Designing a nanobody against a C4-type zinc ribbon protein

The target is a C4-type zinc ribbon domain-containing protein from Eisenbacteria bacterium.

Target sequence: MTEATLLELHDLDLQLAEAREAAHVGKLKKLGFEPGERLSLERLRARLLAGVERRWVQHYERALQRYGRGLVAMRERVCLGCFVTLPTSASPGVGESLTLCESCGRILYWR

Starting nanobody, numbered sequentially along the chain: QVQLQESGGGLVQPGGSLRLSCAASGTISSSNSMGWYRQAPGKERELVASILRFGLIIYAESVEGRFTISRDNVKNTLYLQMNSLKPEDTAMYYCRDSTRRSWGQGTQVTVSS

Folding the sequences together gives this model.
Amino acid sequence: MTEATLLELHDLDLQLAEAREAAHVGKLKKLGFEPGERLSLERLRARLLAGVERRWVQHYERALQRYGRGLVAMRERVCLGCFVTLPTSASPGVGESLTLCESCGRILYWR
Amino acid sequence: QVQLQESGGGLVQPGGSLRLSCAASGTISSSNSMGWYRQAPGKERELVASILRFGLIIYAESVEGRFTISRDNVKNTLYLQMNSLKPEDTAMYYCRDSTRRSWGQGTQVTVSS
């Protein structure tokens, strides 16, 4: 549940960034954004955040502020945000799919 | 390139039910975020229900417990089952593919005695 919600939040924040850029360059309609869509996406964002445990929200928001992304993919134990290889001892527990990159602090998810 | 076509709207009495369908004319990835929005005269378009990219389902507070969103990936069709309809549910209902930012043309739902 927390993993799915954070993935939705990440996708939503990418959409919000795209909408803000489209507004900045005056191309909202051409790129398919409706009037008021940014406000609707921000309302959805608030609902998603309310469903996420506070510590993950804090990690997510800090990384978003610092790096522009709160989540990054991990592949073959490599953080695709900073490209540091995670040690084998830092694997998540059984049934967990989220962990923090010890190097950059971003939330890692498996692809 | 995907076109969305809603159907299933109509006139219904309070307490009644309707099932809306949204058929896509092109291939839709099962990971597309799909949803239903509605707009009553003089009001802003509002989210009714959505299935997000990673499977989370969201309902507007005003419809939770009465409406059910679902998706048939074989038929490329999104559904909205609307039960216990109220006059306040009267609106034009729109299907949206939020991943592609596409809208359907809408189907009218009118709840009146």

All structures and binding outcomes here come from computer predictions, not measurements.

What does R53I + R101Q do to the starting binder, whose Arg53 (CDR2) and Arg101 (CDR3) form salt bridges with the target's Asp11 and Glu18? Predicted affinity falls sharply, and no reliable binding pose emerges. Losing positive charge against an acidic surface may be responsible, though neither substitution is tested alone.

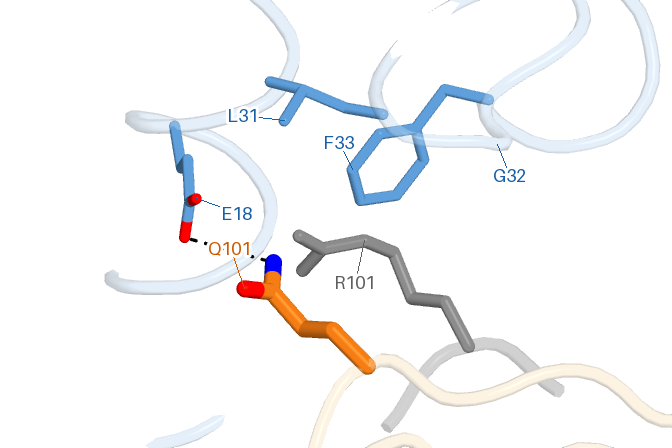
R101Q near the target's Glu18, Leu31, Gly32 and Phe33, with the old side chain gray, the new one orange and target residues blue. Each close-up shows one of several predicted models, with close polar atoms joined by dashes; a bond that most other predictions lack is treated as absent in the text.

How does L52E + L56S fare, given that both CDR2 leucines rest against the target's Glu8? It scores far below the start, with its placement uncertain. Both substitutions give up nonpolar surface, and Glu52 could also repel Glu8.

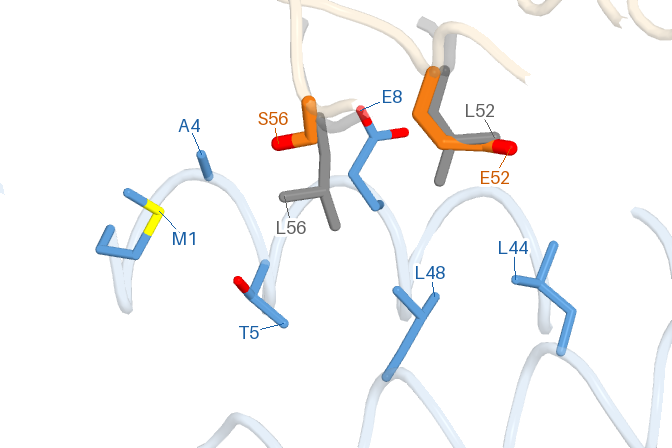
L52E + L56S, overlaid on the earlier pose, near the target's Glu8, Leu44 and Leu48.

What follows from R96M, where the CDR3 arginine pairs with the target's Glu37? Predicted affinity drops steeply, and the model cannot place the binder reliably. Methionine is long but neutral, so the missing salt bridge is the likely cause.

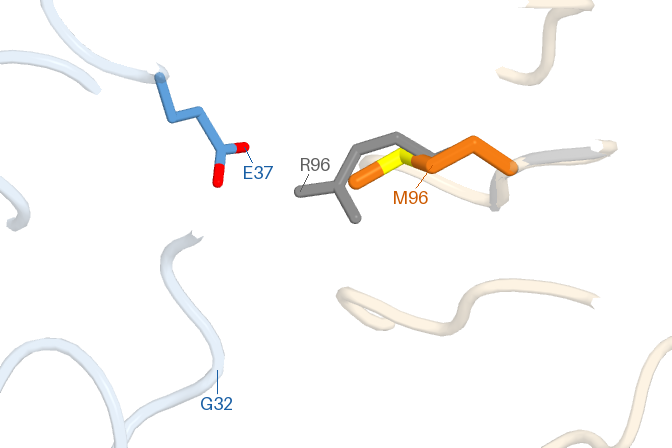
R96M, overlaid on the earlier pose, near the target's Gly32 and Glu37.

What about F54L + R101Q, with CDR2's Phe54 lying against the target's Leu7 and Glu8, and Arg101 reaching its Glu18 and Leu31 to Phe33? This design scores well below the start and has no dependable pose. Either the lost ring or the lost arginine could account for it.

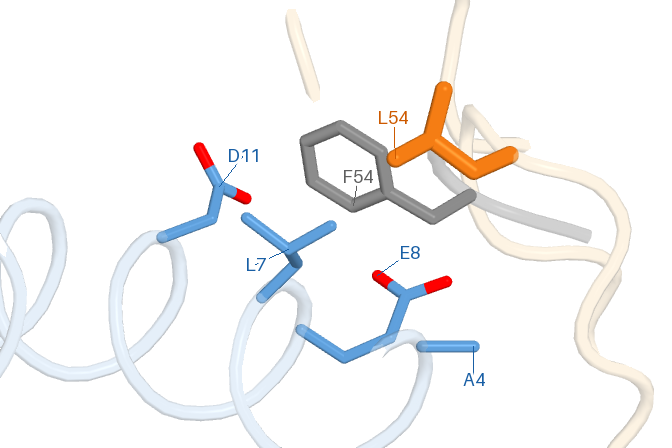
F54L, overlaid on the earlier pose, near the target's Leu7 and Glu8.

Leu52 touches the target's Glu8, and the backbone of CDR2's Tyr59 hydrogen-bonds to its Arg47, so what does L52I + Y59T do? Predicted affinity falls a long way, leaving the docking unresolved. Both new residues branch close to the backbone and might distort CDR2, but their effects cannot be separated.

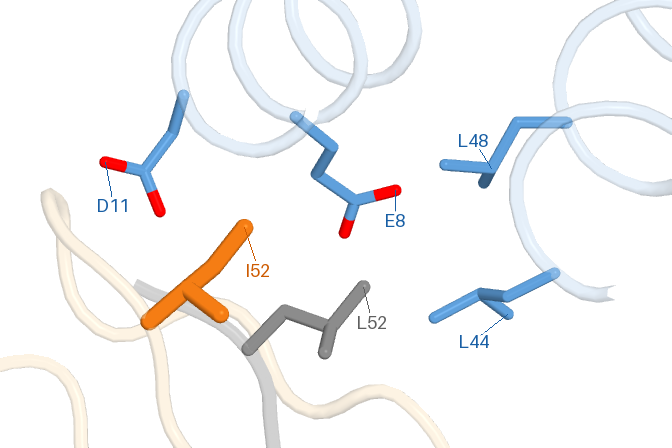
L52I near the target's Glu8, Leu44 and Leu48.

How does R53H affect a position that bonds to the target's Glu8 through its backbone and Asp11 through its side chain? The design scores far below the start, without a trustworthy pose. Histidine is shorter and mostly neutral, so it probably engages Asp11 poorly.

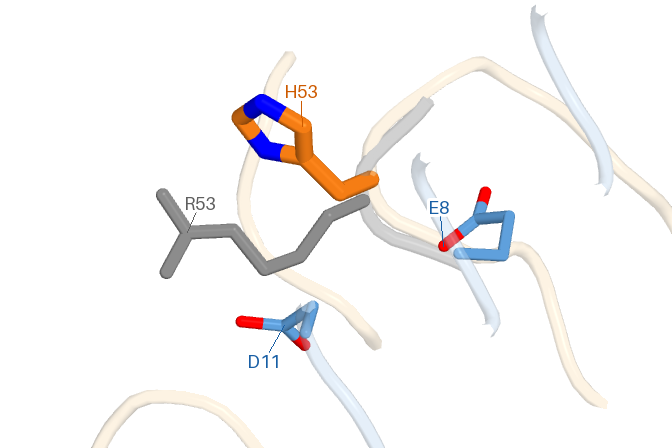
R53H, overlaid on the earlier pose, near the target's Glu8 and Asp11.

What happens with L56Y + Y59W, at positions whose backbones bond to the target's Glu8 and Arg47? Predicted affinity falls heavily, and no clear binding mode appears. One or both larger rings may crowd the interface.

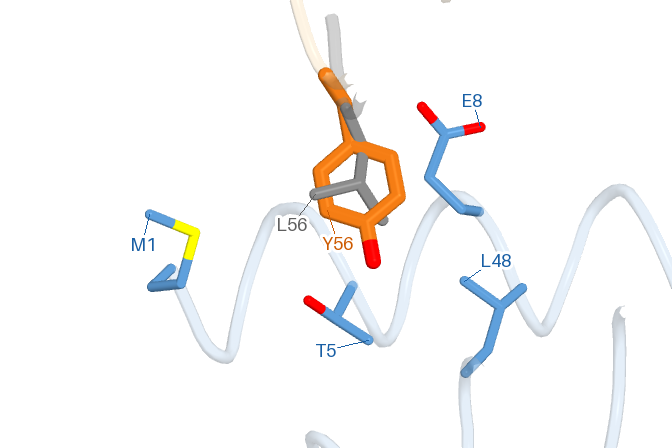
L56Y, overlaid on the earlier pose, near the target's Thr5, Glu8 and Leu48.

What does L52S do by itself to the position resting on the target's Glu8? It scores below the start, and its pose is uncertain. Small, polar serine probably cannot supply leucine's nonpolar contact.

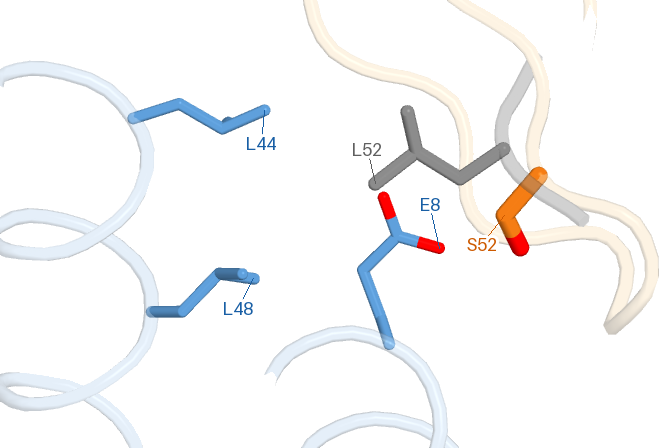
L52S near the target's Glu8, Leu44 and Leu48.

How does S33T + L56I compare, when CDR1's Ser33 has no consistent target contact and Leu56 touches the target's Glu8? Predicted affinity rises, making this the best design so far, and both substitutions carry forward. Thr33 only grazes the target's Asp11, while Ile56 keeps its backbone bond to Glu8 and adds contact with Ala4 and Thr5.

The binder's framework residues Tyr37, Glu44 and Arg45 now meet the target's Glu37, Gly36 and Glu34, respectively. Meanwhile, Arg101 loses its salt bridge to the target's Glu18, and Trp103 its hydrogen bond to Glu34. Broader packing may outweigh those losses, though neither substitution can be credited alone.

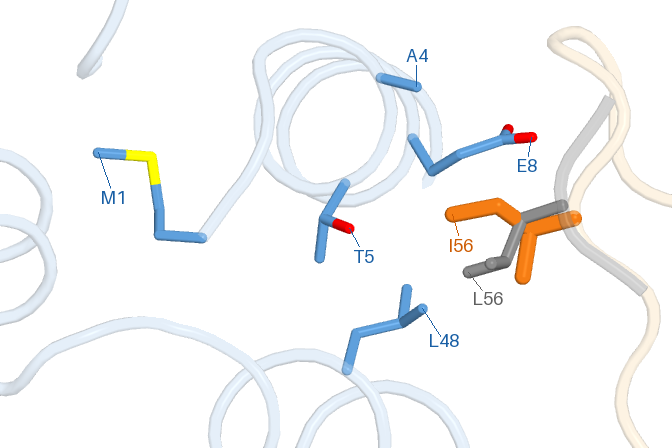
L56I near the target's Ala4, Thr5, Glu8 and Leu48.

Leu52 now nestles against the target's Glu8, Leu44 and Leu48, and Arg53 against its Asp11, so what comes of L52Y + R53T? The design scores far below the best so far and cannot be placed with confidence. Tyrosine may be too bulky, threonine too short, or both.

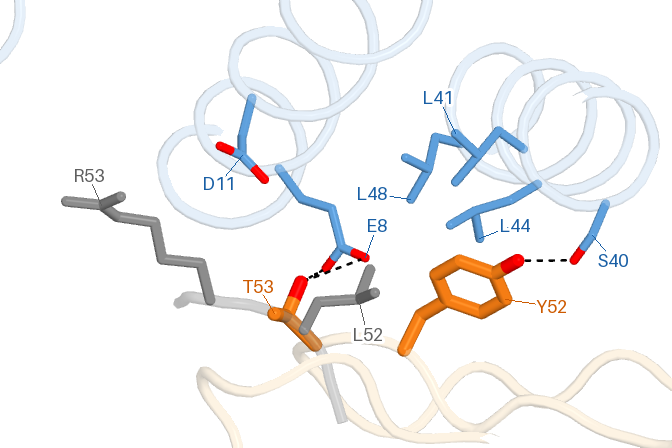
L52Y + R53T near the target's Glu8, Asp11, Leu44 and Leu48.

What is the effect of S98N, at a CDR3 serine that just brushes the target's Gln15? Predicted affinity falls sharply. Asn98 makes no lasting contact, and the three new framework contacts disappear, although Arg101 regains its salt bridge with the target's Glu18. The local contacts do not explain so large a fall, but the binder may have shifted.

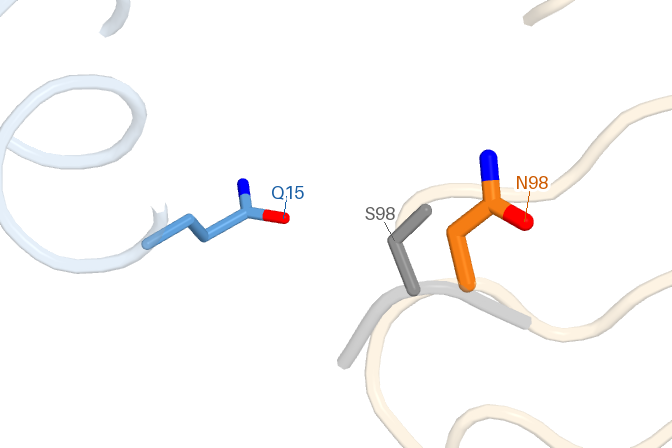
S98N near the target's Gln15.

How does L52P fare in place of the leucine touching the target's Glu8, Leu44 and Leu48? It scores far below the best design so far, with no settled pose. Proline is nonpolar, but it lacks leucine's reach and may bend CDR2 out of shape.

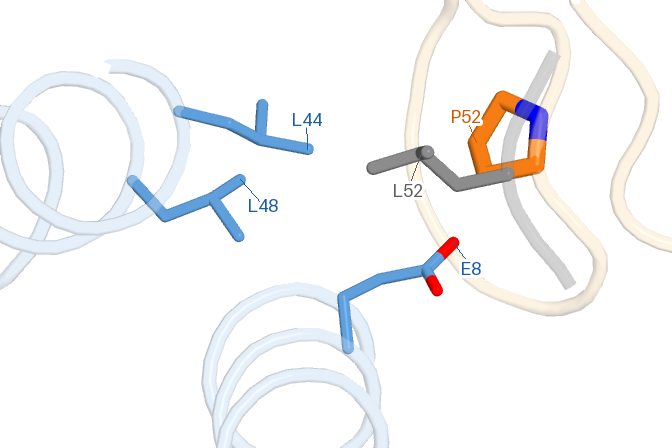
L52P, overlaid on the earlier pose, near the target's Glu8, Leu44 and Leu48.

What does G55N do where the CDR2 backbone hydrogen-bonds to the target's Glu8? Predicted affinity drops greatly, and the docking becomes unreliable. Glycine probably allows a tight turn around Glu8 that a side chain disturbs.

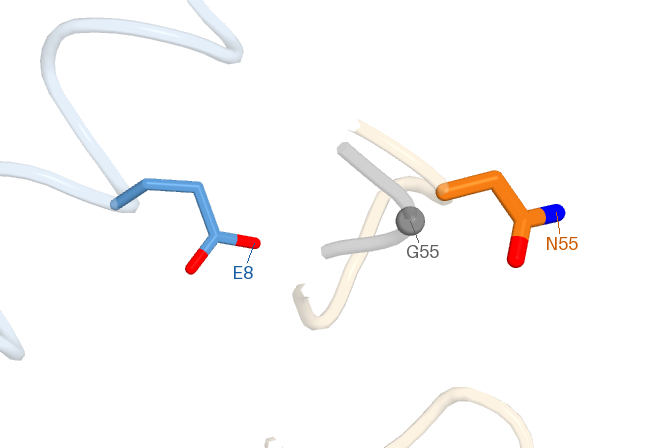
G55N near the target's Glu8.

What about I58Y, at a CDR2 isoleucine that leans on the target's Leu44? It scores above the best design so far and replaces it. Tyr58 keeps Leu44 and also lies against the target's Arg47, suggesting that the broad ring covers more of this helix.

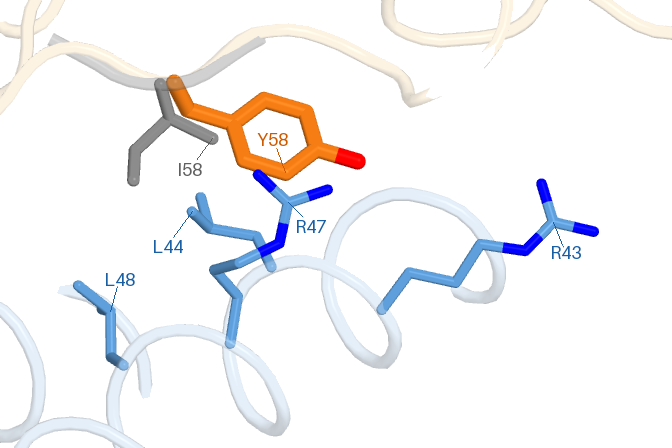
I58Y near the target's Leu44 and Arg47.

Arg96 now bonds to the target's Gly32 backbone as well as Glu37, so how does R96Y perform? Predicted affinity falls steeply, and no credible pose remains. Like methionine, tyrosine cannot form the salt bridge, which again points to a need for positive charge.

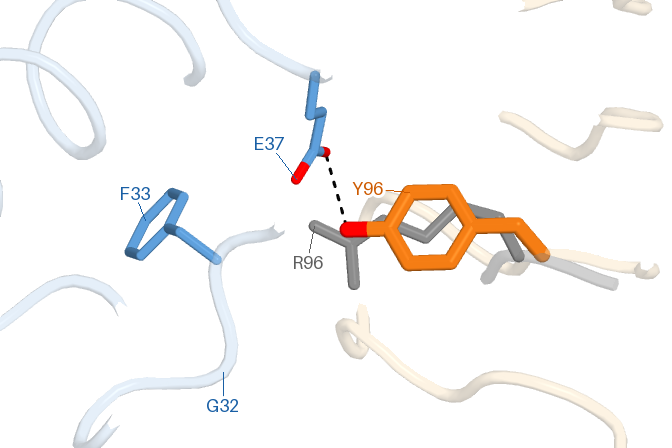
R96Y near the target's Gly32, Phe33 and Glu37.

What results from L52D, at the leucine set among the target's Glu8, Leu44 and Leu48? The design scores far below the best so far, with its position undetermined. Aspartate likely suits neither the two leucines nor the negatively charged Glu8.

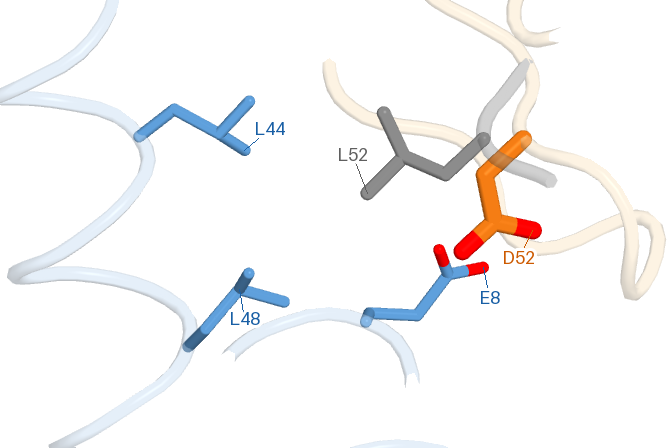
L52D, overlaid on the earlier pose, near the target's Glu8, Leu44 and Leu48.

How does F54Y affect the ring lying on the target's Leu7 and Glu8? Predicted affinity is essentially unchanged, so Phe54 stays. Tyr54 makes the same contacts, including the backbone bond to Glu8, and its hydroxyl appears to add little.

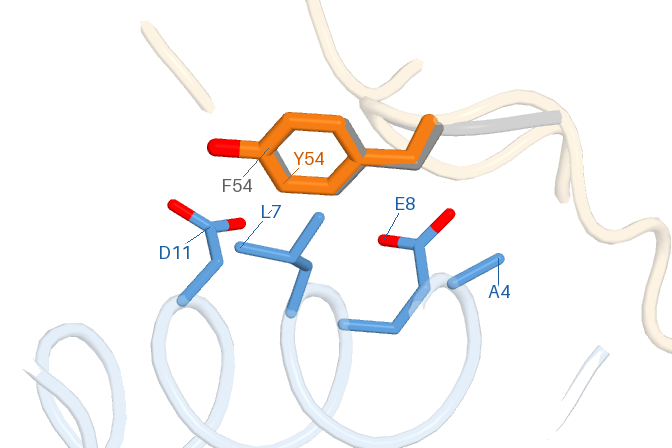
F54Y near the target's Leu7 and Glu8.

The best design overall carries S33T + L56I + I58Y and scores far above the start, with a confidently predicted interface.

Final sequence: QVQLQESGGGLVQPGGSLRLSCAASGTISSSNTMGWYRQAPGKERELVASILRFGIIYYAESVEGRFTISRDNVKNTLYLQMNSLKPEDTAMYYCRDSTRRSWGQGTQVTVSS

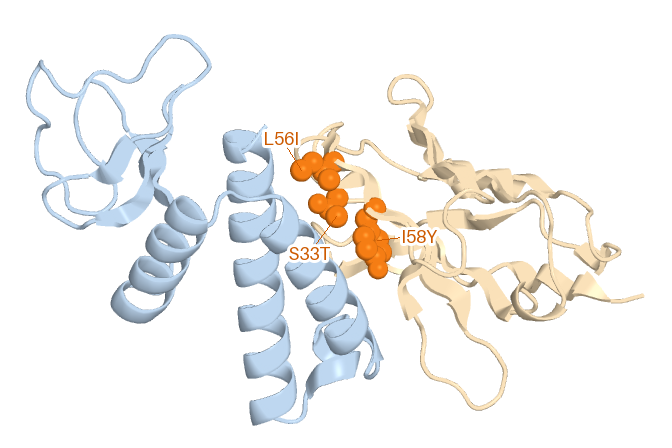
The final complex, with the target pale blue, the binder pale orange and side chains that differ from the start as orange spheres.

For this target, the predictions favor a CDR2 whose backbone at positions 53 to 56 hydrogen-bonds to the target's Glu8. On the binder, they favor leucine at 52, arginine at 53, phenylalanine or tyrosine at 54, and glycine at 55. Isoleucine at 56 is favored together with Thr33, and tyrosine at 58 covers the target's Leu44 and Arg47.

A second patch, the target's Leu31 to Glu37, is met by the binder's Arg96, Arg101, Trp103 and framework residues 37, 44 and 45. Positive charge appears important at 96, whereas the evidence for Arg101 comes only from paired substitutions. The predictions argue against small, acidic or proline residues at 52, histidine at 53, neutral replacements at 96, and asparagine at 55 or 98.